# What a nanobody needs to grip a MazG-like pyrophosphohydrolase domain

The feature to notice on this target is a tryptophan on a loop, exposed enough for a binder to press against. More tryptophans and greasy side chains lie around it, and close by runs a helical stretch rich in glutamate. A binder here has to satisfy an oily, aromatic patch and a strongly acidic one at once.

The target is the NTP pyrophosphohydrolase MazG-like domain-containing protein from the Terrabacteria group, possibly one domain of a longer chain. The binder is a nanobody. Every structure and every binding outcome below comes from computation, not from the bench.

Target sequence: MRLQEVQEQVDAWIREHGGYWPEWVLLARLTEEVGEVAAALQRLRGYRPYASQADLAEEVGDVLFILAAFANAQGLHLEECLRQALRKYTQRASTG

Starting nanobody: QVQLQESGGGLVQAGGSLRLSCAASGYTVSSRINGWYRQAPGKEREFVAAINRYANTFYADSVKGRFTISRDNAKNTVYLQMNSLKPEDTAVYYCAAYGSRSDFRIYWGQGTQVTVSS

The two are predicted to dock like this:
């Protein structure tokens, strides 16, 4: 699935389920979901009998969903955002 | 069932301070994103501030540096400390709670009036 298609599917889902939250609340949720990824990984590495790889995958999916929602709300295209970041990192590695 | 009860509104002179309270029931304030919105006469309801489960805080540009959102988990209450108030802050202020991960809804309180005189 291309990043443009990811953004389109998330947009369609949100519009069918009440529409977008304000940008600040989307950001509040994004930071929260990143924390949940960290918590899920910590539980998995802490040798917990009820921790699972499926729980980690769920939290990663939540991060992707909210990031796509935020990008849609801001009029950002995730593919271009990533391309700009990679160009920047490549320049730093070449000059470093 | 999520219920929110605002209090602490009133009349204050420009430059003054107020603290709004939002008593929550039907959920634990530390388990959801909580926020404050306001609506001036003839205008749409606008975002003011939010606090997430990790206590990260977010503010509209118009209130940043003057307003502080916080919570008291023991009292299950969310606060909005409003300092350096201006006449343009005059509005009905609403407490909000956001749904959990599978629930993209916003739950609203009844609102409390804040009037800032010049």
């Amino acid at each position: 699935m291309r990043l443009q298609e990811v953004q389109e599917q998330v947009d369609a889902w949100i519009r069918e389920h009440g529409g977008y939250w304000p940008e600040w609340v989307l950001l509040a949720r994004l930071t929260e979901e990143v924390g949940e990824v960290a918590a899920a990984l910590q539980r998995l590495r802490g040798y917990r009998p009820y921790a699972s790889q499926a729980d980690l995958a769920e939290e990663v999916g939540d991060v992707l969903f909210i990031l796509a929602a935020f990008a849609n709300a801001q009029g950002l295209h995730l593919e271009e955002c990533l391309r700009q970041a990679l160009r920047k990192y490549t320049q730093r590695a070449s000059t470093g | 069932q999520v219920q929110l009860q605002e209090s602490g509104g009133g009349l204050v002179q420009a430059g003054g301070s107020l603290r709004l309270s939002c008593a929550a029931s039907g959920y634990t304030v530390s388990s959801r994103i909580n926020g404050w919105y306001r609506q001036a006469p003839g205008k749409e309801r606008e975002f003011v501030a939010a606090i997430n489960r990790y206590a990260n805080t977010f503010y509209a540009d118009s209130v940043k540096g003057r307003f502080t959102i916080s919570r008291d988990n023991a009292k299950n209450t969310v606060y909005l400390q409003m300092n350096s108030l201006k006449p343009e802050d005059t509005a009905v202020y609403y407490c909000a709670a956001y749904g959990s991960r599978s629930d993209f809804r916003i739950y609203w309180g009844q609102g409390t009036q804040v009037t800032v005189s010049s």

That loop tryptophan is the target's Trp21. In the starting model, the binder's Tyr98, Phe104 and Ile106, all in CDR3, pack against it. Binder Ile33 (CDR1) and Phe58 (CDR2) cover target Ala28 and its neighbours. Binder Arg53 (CDR2) and Arg101 (CDR3) form salt bridges with target acids. Each trial below changes the parent, meaning the best design so far.

## Tyr59→Leu/Ile106→Tyr

Carrying Tyr59→Leu/Ile106→Tyr, the binder is probably weaker than the parent, which stays as it was. In the parent, Ile106 in CDR3 packs on target Trp21, while Tyr59 in CDR2 makes only marginal contact with target Trp24. Neither new side chain is placed reliably in the model, so the contacts don't explain the result, and the two swaps can't be separated.

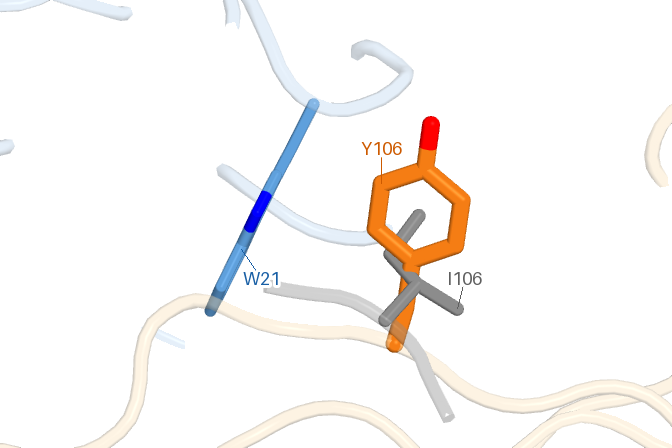
Binder Ile106→Tyr near target Trp21, with the old side chain in gray, the new one in orange and the target residue in blue. Here and below, any dashes link polar atoms that lie close in one sampled model; only those that persist from model to model count as bonds in the text.

## Phe104→Trp

On this prediction, Phe104→Trp would make binding stronger, and Trp104 joins the parent. Phe104, in CDR3, packs on target Trp13, Trp21 and Phe65. Trp104 keeps all three and adds Ile14, His17, Leu26 and Ile66. Its side chain also hydrogen-bonds to the backbone of target Gly19, although the binder's own backbone bond to Trp21 is lost. A likely reason is size: a larger aromatic covers more of a greasy patch.

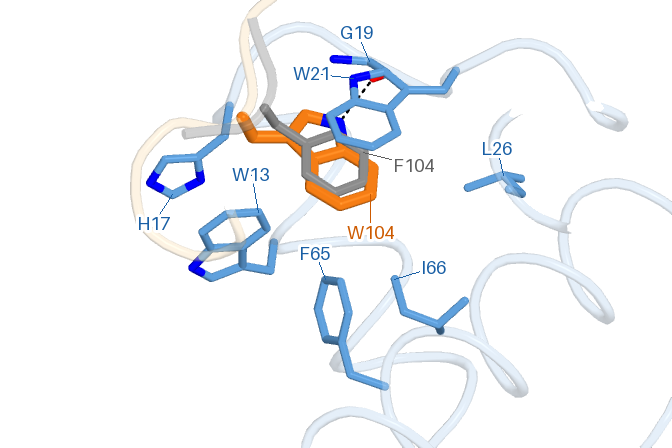
Binder Phe104→Trp with target Trp13, His17, Gly19, Trp21, Leu26, Phe65 and Ile66.

## Ile33→Tyr/Tyr54→Asn

Probably, Ile33→Tyr/Tyr54→Asn leaves the binder holding the target less tightly, so neither swap is kept. Ile33 in CDR1 packs on target Val25, Ala28 and Arg29. Tyr54 in CDR2 packs on Glu32, Gly35 and Glu36, with side-chain hydrogen bonds to Glu36 and to the backbone of Gly35. The model doesn't settle where either replacement sits, so it can't say which swap does the harm. Asn does offer much less surface than Tyr, which may contribute.

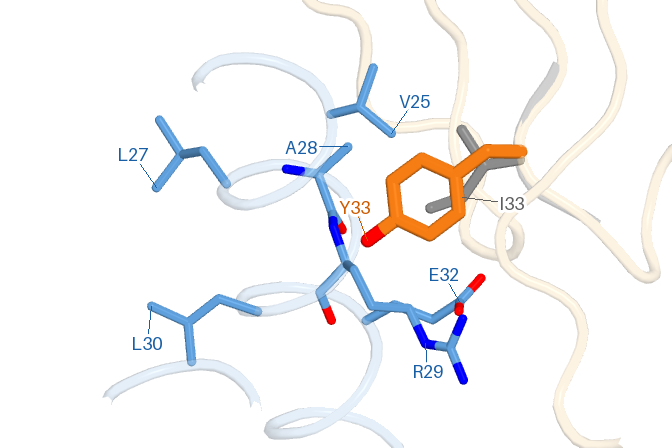
Binder Ile33→Tyr, laid onto the earlier design's pose, with target Val25, Leu27, Ala28, Arg29, Leu30 and Glu32.

## Ile33→Leu/Arg101→Lys

With Ile33→Leu/Arg101→Lys, predicted binding of the target improves, and both swaps are carried forward. Leu33 packs on the same three target residues as Ile33: Val25, Ala28 and Arg29. In CDR3, Arg101 has salt bridges with target Glu58, Glu59 and Asp62, and Lys101 keeps the last two. Both swaps preserve the character of the side chain, greasy for greasy and positive for positive. That fits a tolerated change, but the contacts don't show where the gain comes from.

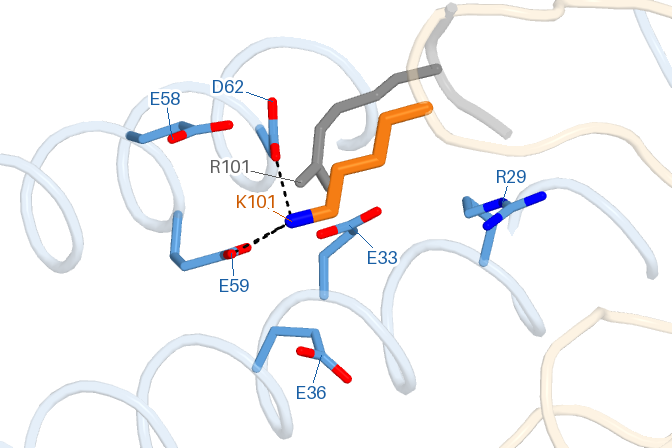
Binder Arg101→Lys with target Arg29, Glu33, Glu36, Glu58, Glu59 and Asp62.

## Leu33→Ile/Tyr54→Gly

Leu33→Ile/Tyr54→Gly likely makes the binder, relative to the parent, a much looser one, and the parent stands. Ile33 keeps Leu33's contacts and adds target Glu32. Gly54 is left with a marginal contact to Glu32, losing the packing on Gly35 and Glu36 and both side-chain hydrogen bonds. Trp104 regains a backbone hydrogen bond to Trp21. The missing side chain at 54 is the more visible loss, though the pairing leaves the blame unproven.

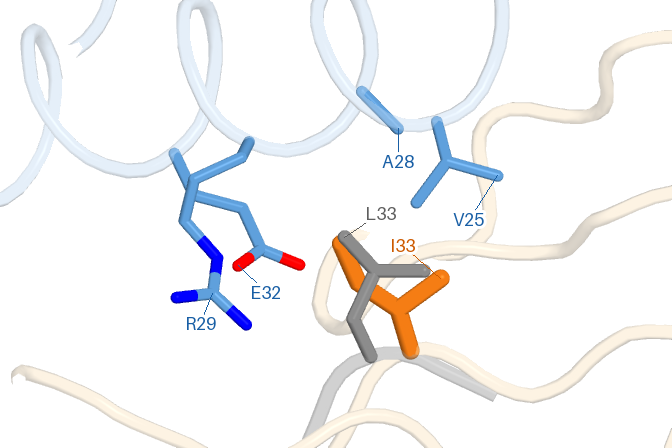
Binder Leu33→Ile with target Val25, Ala28, Arg29 and Glu32.

## Arg53→Lys/Phe58→Leu

The Arg53→Lys/Phe58→Leu variant looks like a far worse binder than the parent, by prediction, and is dropped. Lys53 reproduces Arg53's contacts in CDR2: a backbone hydrogen bond to target Glu32, packing on it, and a salt bridge with Glu36. Leu58, also in CDR2, still packs on Trp24 and Leu27 but loses Ala28. Nearby, Tyr54 loses its bond to the Gly35 backbone. Losing the aromatic ring at 58 may matter, but these modest changes hardly account for so large a drop.

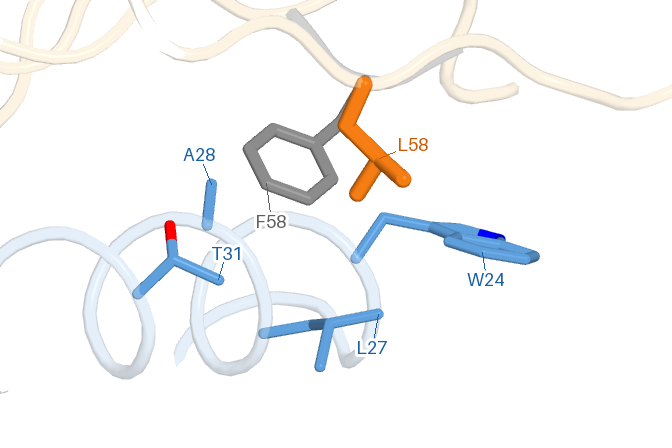
Binder Phe58→Leu with target Trp24, Leu27, Ala28 and Thr31.

## Asn52→Ile/Gly99→Arg

Carrying Asn52→Ile/Gly99→Arg, the binder is probably far weaker than the parent, which is unchanged. The side chain of Asn52 in CDR2 hydrogen-bonds to target Thr31 and to the backbone of Ala28. Ile52 still packs there but, being nonpolar, can't replace those bonds. In CDR3, Gly99 gives up its backbone hydrogen bond to target Arg29, and Arg99 finds no lasting contact. Phe47 also loses Pro22, and Phe58 loses Trp24, while Trp104 gains a backbone bond to Trp21. The swaps' separate shares are unknown.

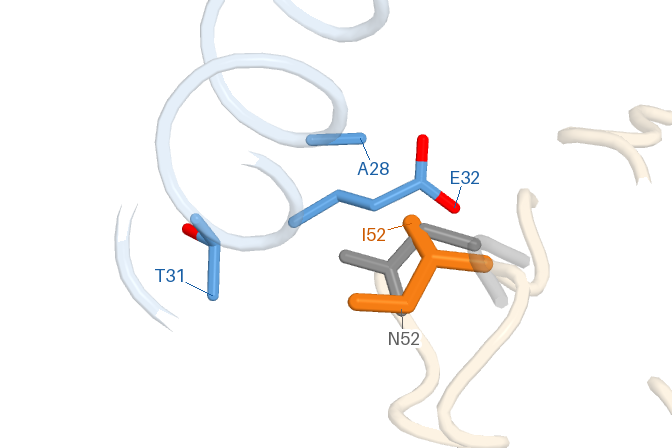
Binder Asn52→Ile with target Ala28, Thr31 and Glu32.

## Arg53→Asn/Tyr98→Phe

On this prediction, Arg53→Asn/Tyr98→Phe would make binding weaker, so the parent remains. Asn53 still packs on target Glu32 and hydrogen-bonds to Glu36, but the salt bridge and the backbone bond to Glu32 are gone. Phe98 in CDR3 packs on Trp21 and Val25 just as Tyr98 does, and Tyr54 gains a bond to the Glu36 backbone. The plainest candidate is the lost positive charge beside two acids, although Tyr98→Phe isn't cleared.

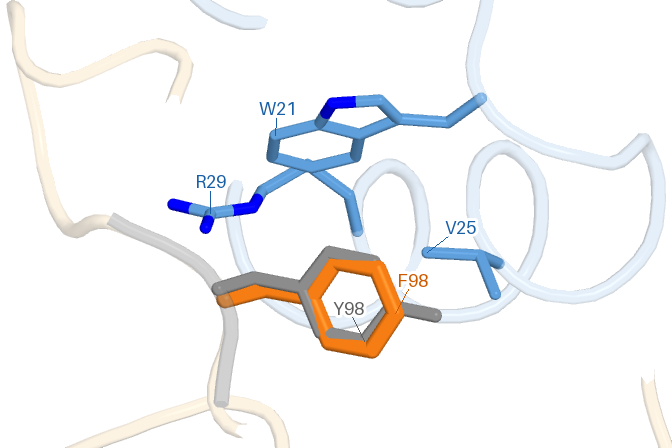
Binder Tyr98→Phe with target Trp21, Val25 and Arg29.

## Asn52→Phe/Gly99→Arg

Probably, Asn52→Phe/Gly99→Arg leaves the binder holding the target much less tightly, and nothing is carried forward. The parent's Asn52 bonds to Thr31 and the Ala28 backbone are at stake again, as is Gly99's backbone bond to Arg29. Neither Phe52 nor Arg99 has a dependable position in the model. Phe, like Ile, lacks the polar group for Asn's hydrogen bonds, which may be part of the problem. Gly99→Arg is present here too, so position 52 is still not isolated.

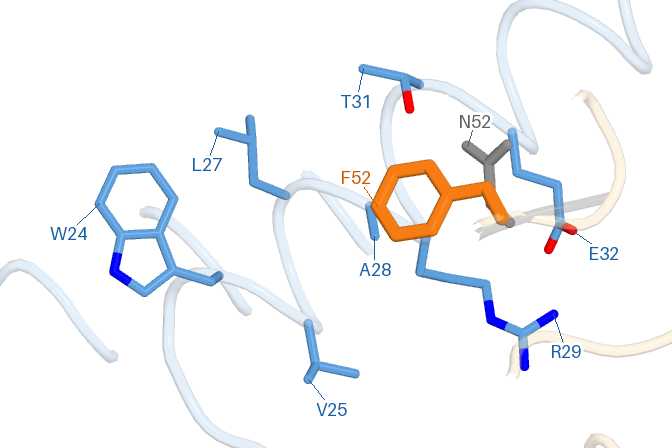
Binder Asn52→Phe, laid onto the earlier design's pose, with target Trp24, Val25, Leu27, Ala28, Arg29, Thr31 and Glu32.

## Lys101→Arg/Trp104→Tyr

With Lys101→Arg/Trp104→Tyr, predicted binding deteriorates, and the parent keeps Lys101 and Trp104. Arg101 stays among the acids, with salt bridges to Glu36 and Glu59 in place of Glu59 and Asp62. Tyr104 still packs on Trp13, Ile14, Trp21 and Phe65, but gives up His17, Leu26 and Ile66's neighbour contacts on that greasy patch. Its side chain bonds to the backbone of Trp21 instead of Gly19. The smaller aromatic is a reasonable suspect, not a proven one.

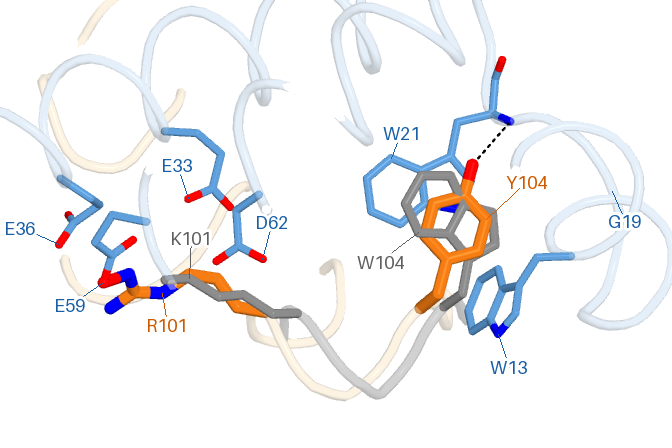
Binder Lys101→Arg and Trp104→Tyr with target Trp13, Gly19, Trp21, Glu33, Glu36, Glu59 and Asp62.

## Tyr54→Gly/Arg105→Gly

Tyr54→Gly/Arg105→Gly likely makes the binder, relative to the parent, a looser one, and both swaps are discarded. Gly54 has no lasting contact with the target, so all of Tyr54's packing and hydrogen bonds on Glu32, Gly35 and Glu36 disappear. Position 105, in CDR3, grazes Trp21 before and after. Arg53 gains a salt bridge with Glu32 but loses its backbone bond there. The lost side chain at 54 again fits the decline, with the caveat of a second swap.

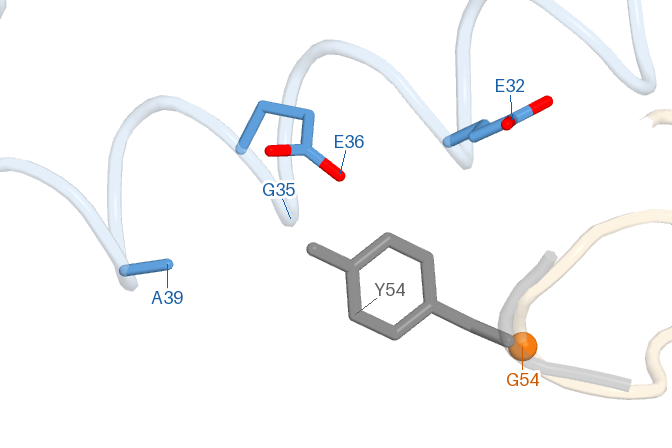
Binder Tyr54→Gly with target Glu32, Gly35, Glu36 and Ala39.

## Tyr98→Met

The Tyr98→Met variant looks like a far worse binder than the parent, by prediction, and the parent stays. This trial has a single swap, so the predicted loss belongs to it. Tyr98 packs on target Trp21 and Val25, and the model gives no trustworthy placement for Met98. Met is greasy but not aromatic, which may suit a tryptophan neighbour less well.

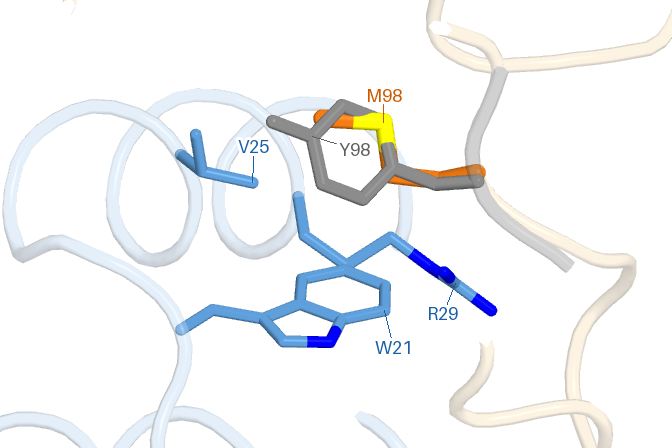
Binder Tyr98→Met with target Trp21, Val25 and Arg29.

## Asn34→His/Arg53→Lys

Carrying Asn34→His/Arg53→Lys, the binder is probably stronger than the parent, and both swaps are kept. Position 34, in CDR1, has no lasting target contact with either residue. Lys53 keeps the backbone bond to Glu32 and the salt bridge with Glu36, and now packs on Glu36 as well as Glu32. Keeping a positive charge beside these acids makes sense, but the small contact change doesn't reveal which swap helps.

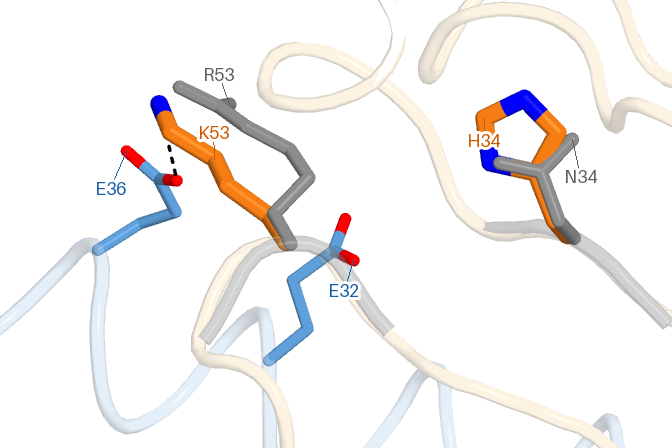
Binder Asn34→His and Arg53→Lys with target Glu32 and Glu36.

## Leu33→Asp

On this prediction, Leu33→Asp would make binding much weaker, so Leu33 stays. The swap is alone, and the loss is its own. Leu33 packs on target Val25, Ala28 and Arg29, whereas Asp33 can't be placed with confidence. A charged side chain is probably a poor match for the greasy part of that surface, even with an arginine nearby.

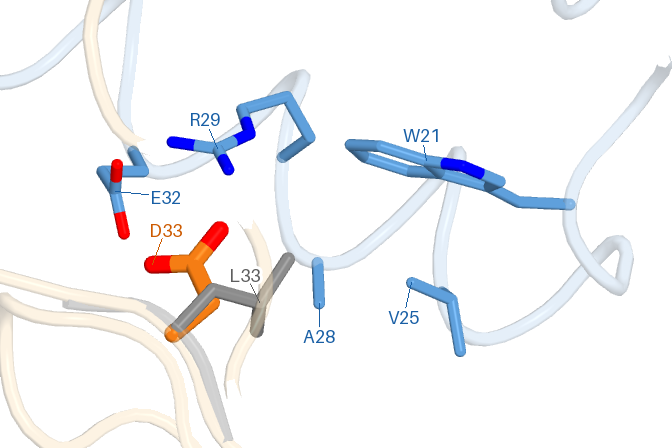
Binder Leu33→Asp, laid onto the earlier design's pose, with target Trp21, Val25, Ala28, Arg29 and Glu32.

## Tyr54→Trp/Asn56→Ile

Probably, Tyr54→Trp/Asn56→Ile leaves the binder holding the target about as tightly as before, and the parent is retained. Trp54 packs on the same Glu32, Gly35 and Glu36. It trades Tyr54's two hydrogen bonds for one from its side chain to the Glu32 backbone. Residue 56, also in CDR2, only brushes Thr31 either way. One large aromatic replacing another may explain the even result.

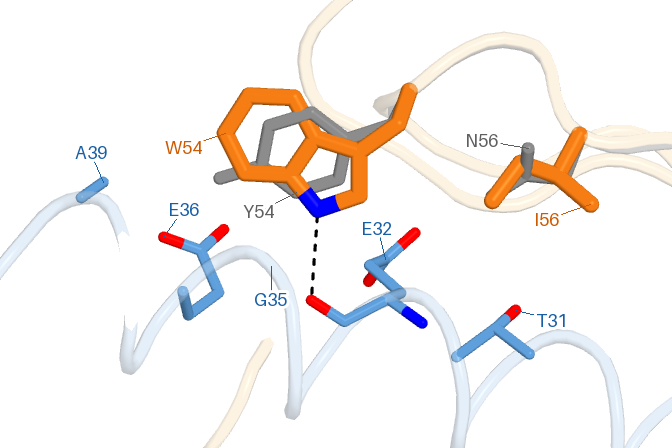
Binder Tyr54→Trp and Asn56→Ile with target Thr31, Glu32, Gly35, Glu36 and Ala39.

## Thr28→Ser/Tyr54→Trp

With Thr28→Ser/Tyr54→Trp, predicted binding remains comparable, and neither swap is adopted. Residue 28, in CDR1, has no lasting contact with the target as Thr or as Ser. Trp54 makes the same exchange as in the previous trial, keeping the packing and swapping two hydrogen bonds for one. Again, similar aromatic bulk fits a similar outcome.

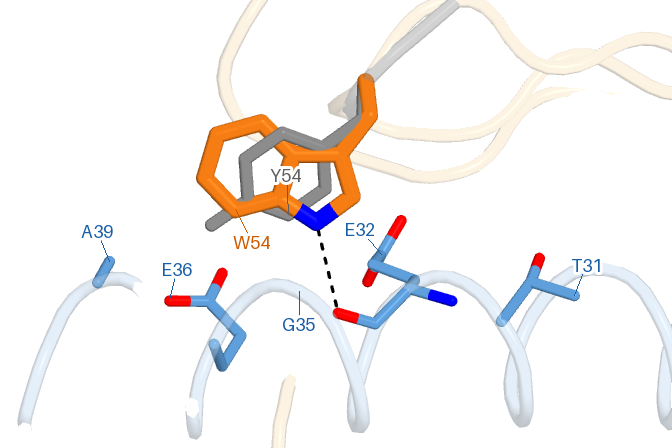
Binder Tyr54→Trp with target Thr31, Glu32, Gly35, Glu36 and Ala39.

## Tyr54→Trp/Ser102→Gly

Tyr54→Trp/Ser102→Gly likely makes the binder, relative to the parent, a tighter one, and both swaps are carried forward. Trp54 behaves as in the two trials before. Gly102, in CDR3, touches target Trp13 only lightly where Ser102 has no lasting contact, and Trp104 adds a backbone hydrogen bond to Trp21. Since Trp54 brings no predicted gain in its other pairings, Ser102→Gly or the combination may matter, but no trial tests Ser102→Gly alone.

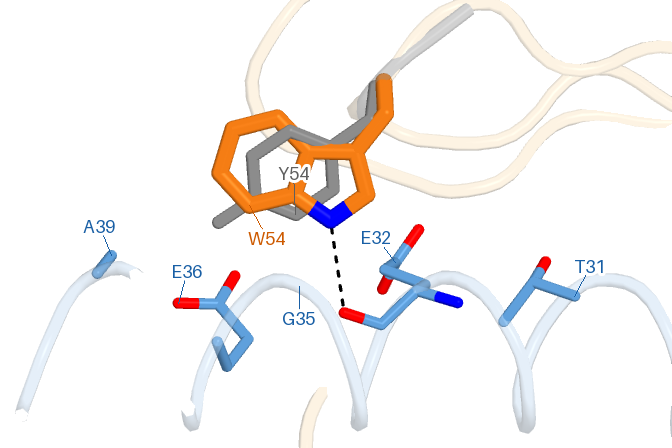
Binder Tyr54→Trp with target Thr31, Glu32, Gly35, Glu36 and Ala39.

## The final design

This last parent is the overall best, predicted to bind far better than the start. It carries Leu33, His34, Lys53, Trp54, Lys101, Gly102 and Trp104. Confidence in its modelled interface is moderate.

Final nanobody: QVQLQESGGGLVQAGGSLRLSCAASGYTVSSRLHGWYRQAPGKEREFVAAINKWANTFYADSVKGRFTISRDNAKNTVYLQMNSLKPEDTAVYYCAAYGSKGDWRIYWGQGTQVTVSS

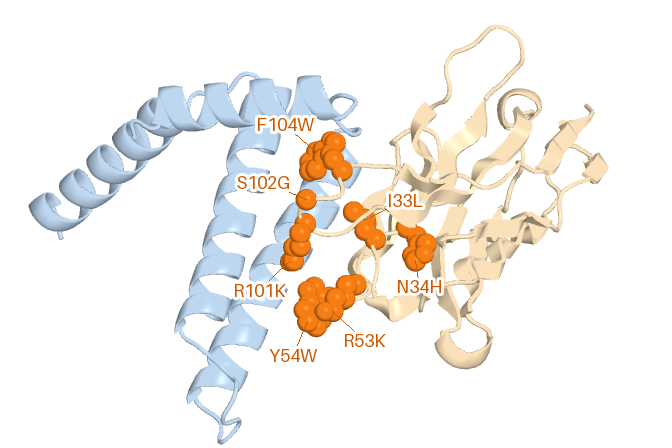
The whole final complex, with the target in pale blue, the binder in pale orange, and the side chains that differ from the start as orange spheres.

## What this target wants from a binder

The predictions favor a broad aromatic at binder position 104, against target Trp13, Trp21 and Phe65. Trp is predicted to beat Phe there in a clean comparison, and Tyr falls short in company. Position 98 wants Tyr: Met alone is heavily penalized, and Phe is untested by itself. Position 33 wants a greasy side chain such as Leu, and Asp is clearly disfavored.

Facing the acids, keep a positive charge at 53 and 101. Lys serves well at both, though its edge over Arg is never isolated. At 54, large aromatics hold up, while Gly and Asn appear only in weaker variants, always with a second swap.

More tentatively, keep Asn52 for its hydrogen bonds, Gly99 for its backbone bond to Arg29, and Phe58 and Ile106 for their packing. Avoid trading these away, putting acid on the greasy patch, or stripping side chains that face the glutamates.